Engineer: The starting design is a 122-residue nanobody against a YdhG-like domain-containing protein from Flavobacterium sp. Sd200.

Target: MKTANQYIASFPENVQQMLQQLREAILQTAPNATEGISYAMPAYKLNGKPLVYFAGYKSHIGFYATPTGHEAFAPELAQYKQGKGSVQFPVNEPLPLDLIKRIVLFRVKENEANTSKSKKAKEEHIFDELSAPAQRALAEHNIVGVTQLSTFTEKEILSMHGIGKSSIPKIMALLNSHGLKFKG

Nanobody: QVQLQESGGGLVQAGGSLRLSCAASGSNFDLLFSGWYRQAPGKEREFVATIIMDRDTKYADSVKGRFTISRDNAKNTVYLQMNSLKPEDTAVYYCAVEAIDPGRFTGSEDYWGQGTQVTVSS

This is the structural model for those sequences.
Amino acid sequence: MKTANQYIASFPENVQQMLQQLREAILQTAPNATEGISYAMPAYKLNGKPLVYFAGYKSHIGFYATPTGHEAFAPELAQYKQGKGSVQFPVNEPLPLDLIKRIVLFRVKENEANTSKSKKAKEEHIFDELSAPAQRALAEHNIVGVTQLSTFTEKEILSMHGIGKSSIPKIMALLNSHGLKFKG
Amino acid sequence: QVQLQESGGGLVQAGGSLRLSCAASGSNFDLLFSGWYRQAPGKEREFVATIIMDRDTKYADSVKGRFTISRDNAKNTVYLQMNSLKPEDTAVYYCAVEAIDPGRFTGSEDYWGQGTQVTVSS
């Protein structure tokens, strides 16, 4: 199956209706997510990273929202058969659509926070090629990224304790590699 | 970051068996989904098998009853046992995983191996 539509169409009609309800709950809650097929099931990505999945089975629907998503709602999921990062909804019972939407929303917020942390972590590693004294000097001035670094003049950077003249070409090269330069 | 290394491919006669391994390495991660895909010359990549978290498995119709996917969590290794091999199984086999790194970020990511060649002679 190459699309969620093709995937869903392969099930009995009653299961198709349930899978469409689940799909709609996901898309309403995460309208910016992209829909596709991964691991032979409908898969949703946000900011280029996995968000949630679902799959149809003979007697249940599987919903997969990562271990953190399932742990956050553990009391409300306790009535269902579960695994690490998985829950089974019986096909002979209505889907808990409000609970599903809250789990999806939790995953959206987690995904957005992780995107911000990933950008920040990349920025924190950006200075690894500088000497240890230079790295400490930038940290002491709360400089954690190249964009922030570009708001300083060369003279201001050179005035920092731990920044020697030999650091300036390296810092300039780092700025230039990101399309930036010292302030004015 | 998670790196995947496939092994166990090679040349085998029709009716034979091979076991593919996909070893995941990296600092402090959990595997969530694991799967095998394959691509024959001139064809699109196709799904072969997946194992989902608590041993929920799915197989392509063309391999059901012949292939078995499994996972050793202690070794972070995913296996594909391929029995009763046919010439039509000739392809590059790719391992894919979704993994989470709780020590660095709370999100999950998809990772792919470089592939291992399986050739089944008639």

How does it sit?

Analyst: The structures and outcomes here are computed, so they are plausible but unmeasured. Numbering is sequential along each chain, not an antibody scheme. Binder F33, Y37, V97, E98 and D110 gather around target Y39. CDR2 rests on target M41, Y64, G85 and S86, while binder D30, E44, E109 and D110 pair with target K84, K2, K49 and K45, respectively.

Engineer: In CDR3, G107 only grazes target N114. Does G107N compromise predicted binding?

Analyst: No, it improves it. The asparagine lies against target K49, probably adding contact that glycine cannot supply. This becomes the working design.

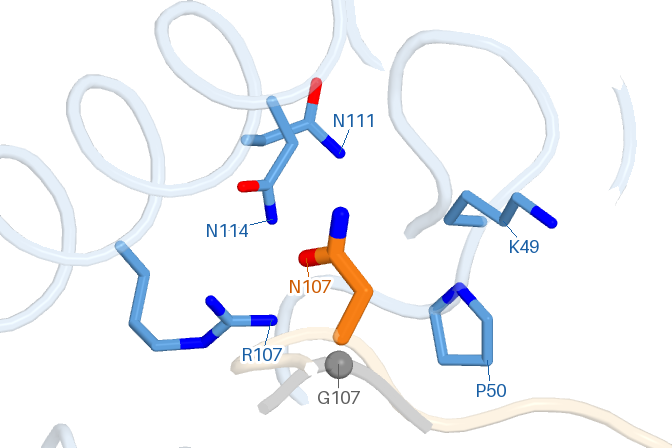
G107N near target K49 and N114, with the old side chain gray, the new one orange and target residues blue. Throughout, dashed lines are the polar contacts of just the one model drawn; the description keeps to bonds found in a majority of the models.

Engineer: D110 in CDR3 forms a salt bridge with target K45. What is the predicted effect of D110Y?

Analyst: Decline, and a large one. The tyrosine meets target Y39, K45, P50 and Y53, hydrogen-bonding to the last. But the salt bridge goes, and binder V97 and E98 lose contacts with target Y39. The ring apparently disturbs more than it adds.

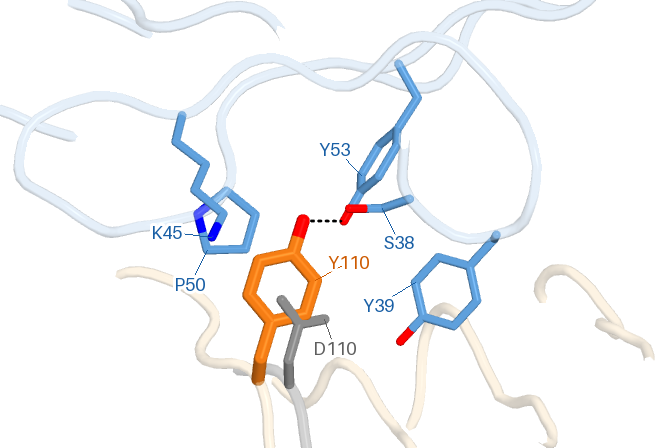
D110Y beside target Y39, K45, P50 and Y53.

Engineer: G35 in CDR1 brushes target Y39, and R104 in CDR3 has no steady partner. Is G35I/R104Y favourable or unfavourable?

Analyst: Unfavourable, in the prediction. I35 presses on target Y39 and Y104 finds no stable contact. Binder Y37 loses its hydrogen bond to the target Y39 backbone, and N107 leaves target K49. Crowding is plausible, though neither substitution is isolated.

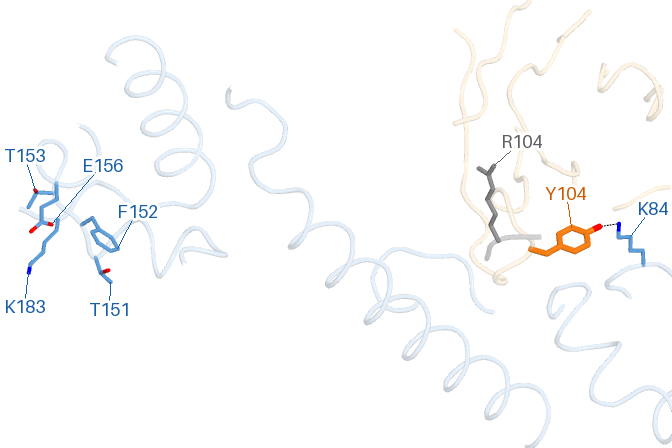
R104Y with target T151, F152 and E156.

Engineer: L32 in CDR1 rests on target P67. Does L32V enhance modelled binding?

Analyst: No, it reduces it. Valine hardly reaches the proline, and binder M53 and E98 slip off target Y64 and Y39. Leucine's extra length likely helps seat the loop.

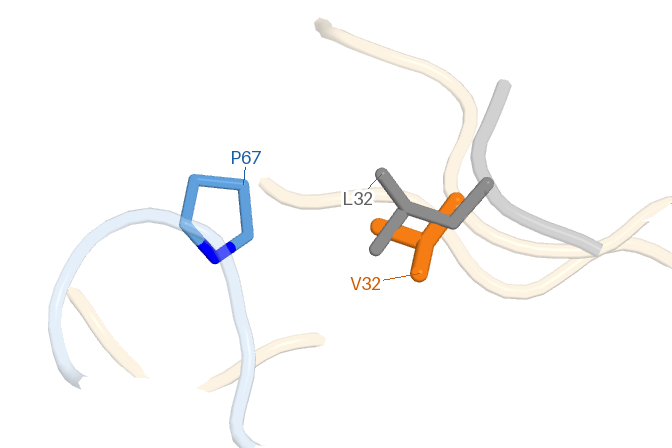
L32V next to target P67.

Engineer: In CDR2, M53 lies against target Y64 and G85. K58 touches target Y57 and hydrogen-bonds to the target G56 backbone. Does M53D/K58I leave predicted binding unchanged?

Analyst: Yes, about unchanged. D53 hydrogen-bonds to the target backbone from K84 to S86 and to the S86 side chain, while I58 contacts target M41 and Y57. Binder R55 and D56 gain hydrogen bonds, but K58's bond and D110's salt bridge disappear. Gains and losses may cancel, and neither substitution is kept.

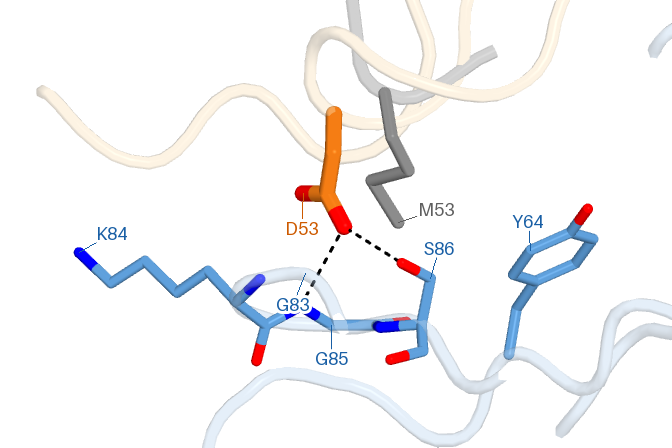
M53D beside target Y64 and G83 to S86.

Engineer: S108 in CDR3 lightly touches target K49 and P50. Does S108K make this a weaker binder?

Analyst: Yes, much weaker by prediction. No reliable pose emerges, so the contacts cannot say why. A long, positive side chain near target K49 may simply fit badly.

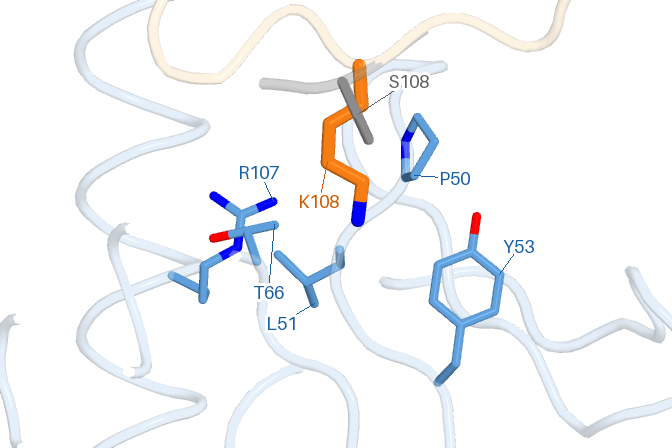
S108K with target P50, Y53 and R107.

Engineer: F105 in CDR3 makes no lasting contact. Does F105L compromise predicted binding?

Analyst: No, it roughly matches the working design. Leucine skims target E110, and binder N107 picks up target N111. The ring seems dispensable, but the substitution is not adopted.

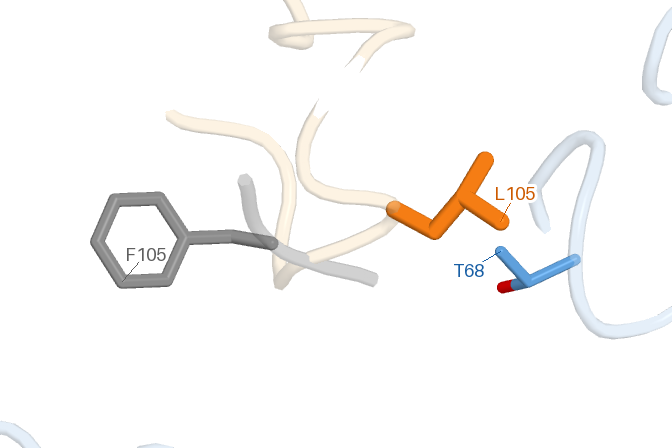
F105L with target T68.

Engineer: S27 in CDR1 also lacks a steady partner. What is the modelled consequence of S27L?

Analyst: Essentially none. Leucine finds no partner either, so its added hydrophobic surface presumably goes unused. Serine stays.

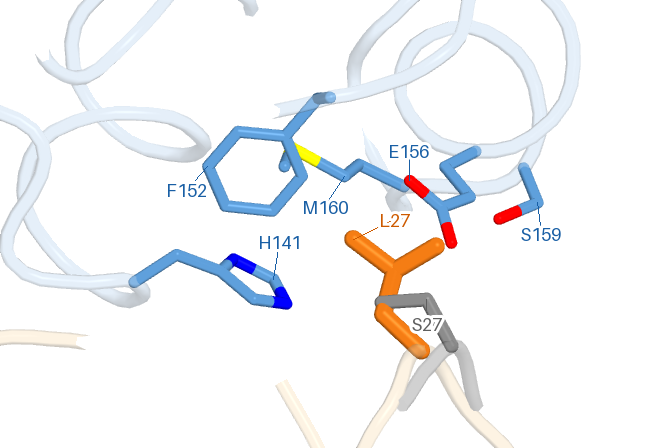
S27L with target H141, F152 and E156.

Engineer: R55 in CDR2 grazes target Q82, G83 and Q88. Is R55G favourable or unfavourable?

Analyst: Neither; the prediction looks neutral. Glycine makes no steady contact. Binder D54 gains a hydrogen bond to target S86 and M53 reaches target K84, but I52 and M53 leave target M41 and Y64. It looks like an even trade, and R55 stays.

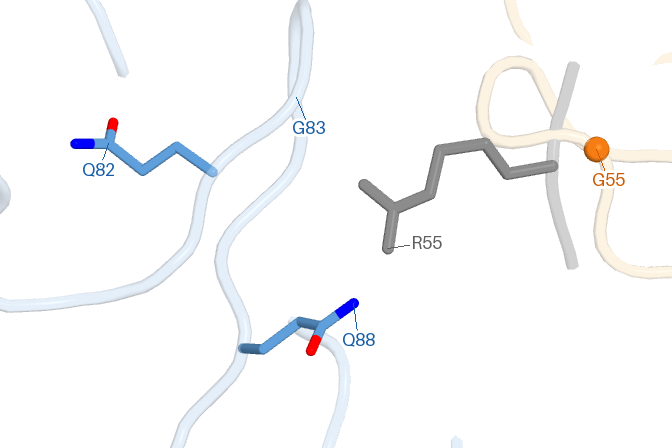
R55G near target Q82, G83 and Q88.

Engineer: E109 in CDR3 lies along target K49 and forms a salt bridge with it. Does E109R enhance binding?

Analyst: No, predicted binding falls. Arginine puts a positive charge near that lysine, probably turning attraction into repulsion.

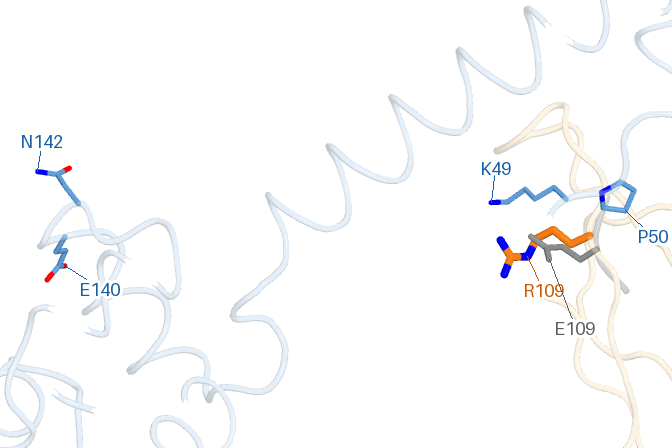
E109R beside target K49, E140 and N142.

Engineer: N107 and E109 both contact target K49. Does N107G/E109R leave binding unchanged?

Analyst: No, it goes down in the model. G107 merely brushes target N114, and R109 still sits near target K49. Restoring glycine does not rescue the charge reversal, and each substitution gives up an apparently useful contact.

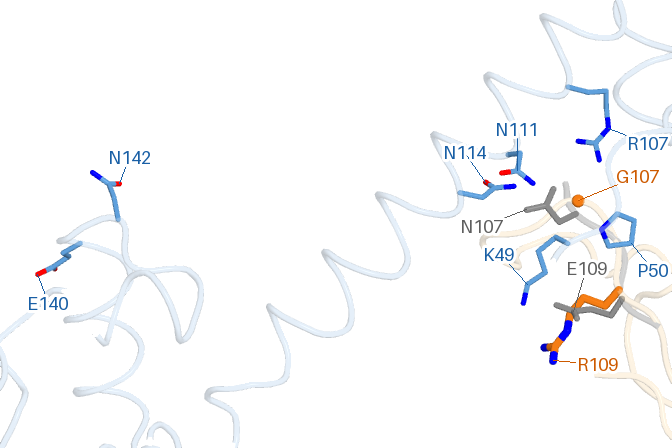
N107G/E109R around target K49 and N114.

Engineer: F33 in CDR1 touches target Y39, M41, Y53 and Y64, and M53 touches target Y64 and G85. Does F33I/M53D weaken binding?

Analyst: No, it is predicted to strengthen it, and this becomes the working design. I33 keeps those partners except Y64. D53 again hydrogen-bonds along target K84 to S86, where backbone NH groups and a hydroxyl should suit a carboxylate. Binder Y37 settles against target Y39, R55 bonds to the target Q82 backbone and D56 to target H60, though T50 and E98 lose contacts. Neither substitution appears alone, so the credit belongs to the pair.

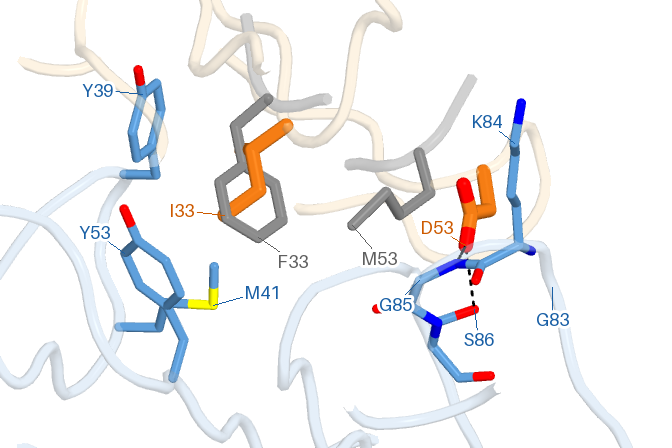
F33I/M53D with target Y39, M41, Y53 and G83 to S86.

Engineer: R55 now has that bond to target Q82 and sits close to target K81. Does R55G compromise binding here?

Analyst: No, it is a predicted improvement, and it is carried forward. Glycine has no steady contact, but binder D54 bonds to target S86 and Q88, and D30 lies against target K84. D53 sheds some backbone bonds and I52 leaves target M41. Removing a positive charge near target K81 may be what helps. That proximity was not evident when R55G was neutral, which suggests its value depends on the surrounding residues.

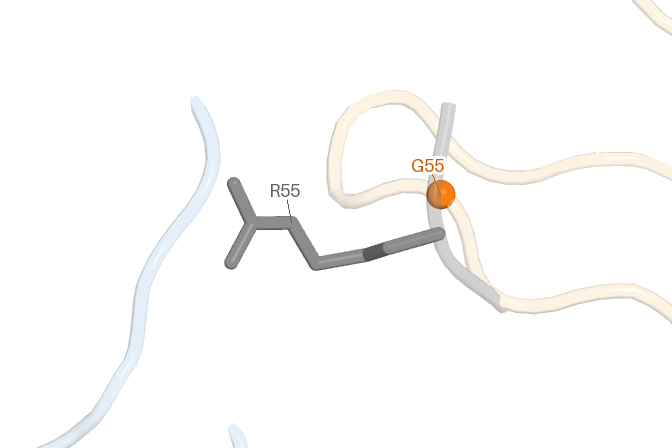
R55G, with no target residue close enough to be drawn.

Engineer: I52 in CDR2 rests on target Y64. E109 pairs with target K49 and now hydrogen-bonds to target N142. What does I52R/E109S do to modelled binding?

Analyst: Decline, a steep one. R52 contacts target M41 and Y64 and bonds to target Y57 and the Y39 backbone. S109 has only a hydrogen bond to target K49. The pose shifts, and binder D30, D53 and D54 lose contacts with the target's G83 to S86 stretch. Either the bulky charge in a hydrophobic patch or the missing salt bridge could be responsible.

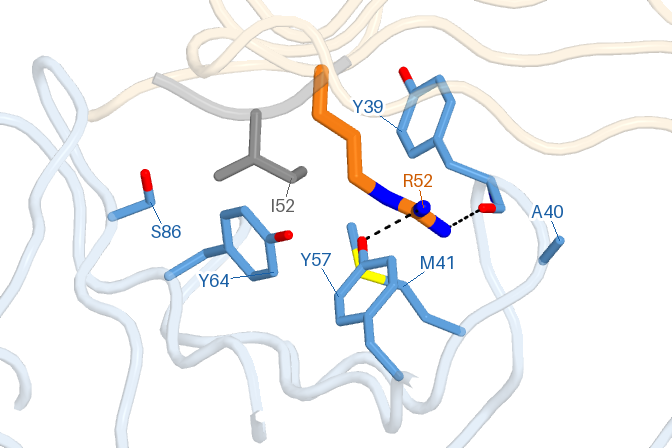
I52R among target Y39, M41, Y57 and Y64.

Engineer: A96, at the base of CDR3, just touches target Y39. Is A96D favourable or unfavourable?

Analyst: Strongly unfavourable, as predicted. Aspartate lies against target Y39 and hydrogen-bonds to it, while binder E98 loses its packing there. The new bond probably cannot repay the cost of stripping water from a charge in this tight spot.

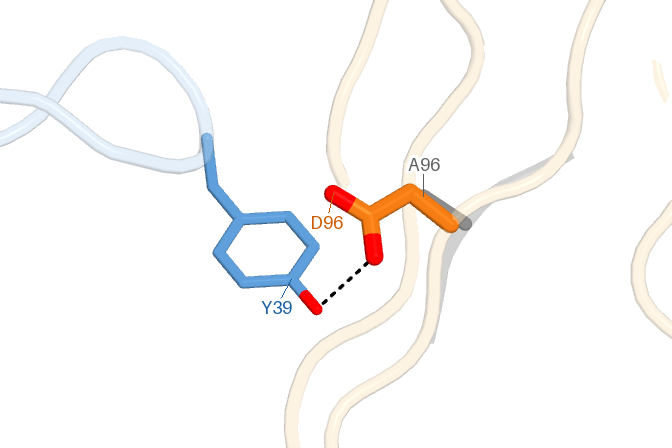
A96D next to target Y39.

Engineer: F105 now rests on target N142 and F152. Does F105S enhance binding?

Analyst: No, predicted binding is about the same. Serine only skims target N114, which binder N107 now contacts. As with leucine, losing the ring costs little, so its contacts are probably peripheral. The working design keeps F105.

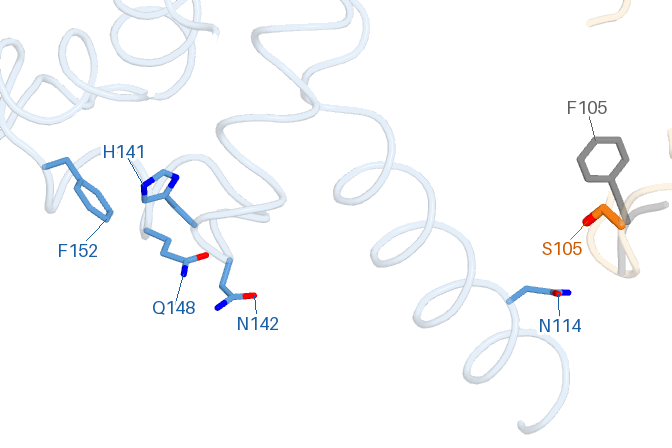
F105S with target N114, N142 and F152.

Engineer: D53 touches target G83 and bonds to target G85 and S86, while E109 holds target K49 and N142. Does D53M/E109Y leave binding unchanged?

Analyst: No, it drops sharply in the prediction. M53 and Y109 lie against target K84 and K49, without the hydrogen bonds or salt bridge. Binder E98 gains a bond to target Y53, but T106, N107 and D110 lose contacts. Packing seems a poor replacement for these polar interactions, though the blame cannot be divided.

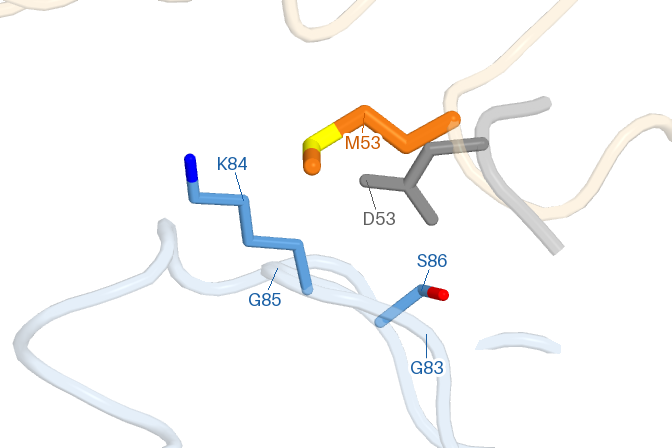
D53M beside target G83 to S86.

Engineer: Which design is best overall?

Analyst: The one carrying F33I/M53D/R55G/G107N. Its predicted binding is far better than the start's, with a confidently modelled interface.

Final nanobody: QVQLQESGGGLVQAGGSLRLSCAASGSNFDLLISGWYRQAPGKEREFVATIIDDGDTKYADSVKGRFTISRDNAKNTVYLQMNSLKPEDTAVYYCAVEAIDPGRFTNSEDYWGQGTQVTVSS

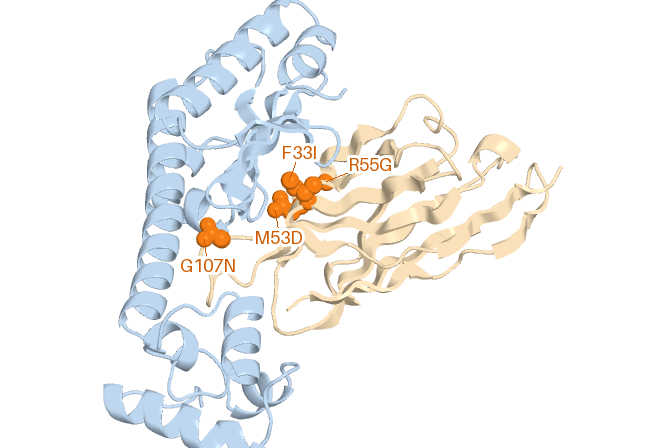
The final complex, target pale blue and binder pale orange, with side chains that differ from the start as orange spheres.

Engineer: What does this target want from a binder?

Analyst: The predictions favour a snug fit around target Y39, with binder Y37, V97 and E98 supplying hydrogen bonds that involve backbone, and small residues staying at 35 and 96. They favour hydrophobic side chains nearby: leucine at 32 for target P67, isoleucine at 33 for target Y39, M41 and Y53, and isoleucine at 52 for target Y64.

Target K45 and K49 appear to want acids at binder 110 and 109, with asparagine at 107 alongside. The target's G83 to Q88 stretch suits aspartates at binder 53 and 54, with glycine at 55 once I33 and D53 are present. Binder positions 27 and 105 look tolerant.

The predictions argue against positive charge at binder 108 or 109, a charge at 96, a shorter side chain at 32, and trading a salt bridge for aromatic bulk.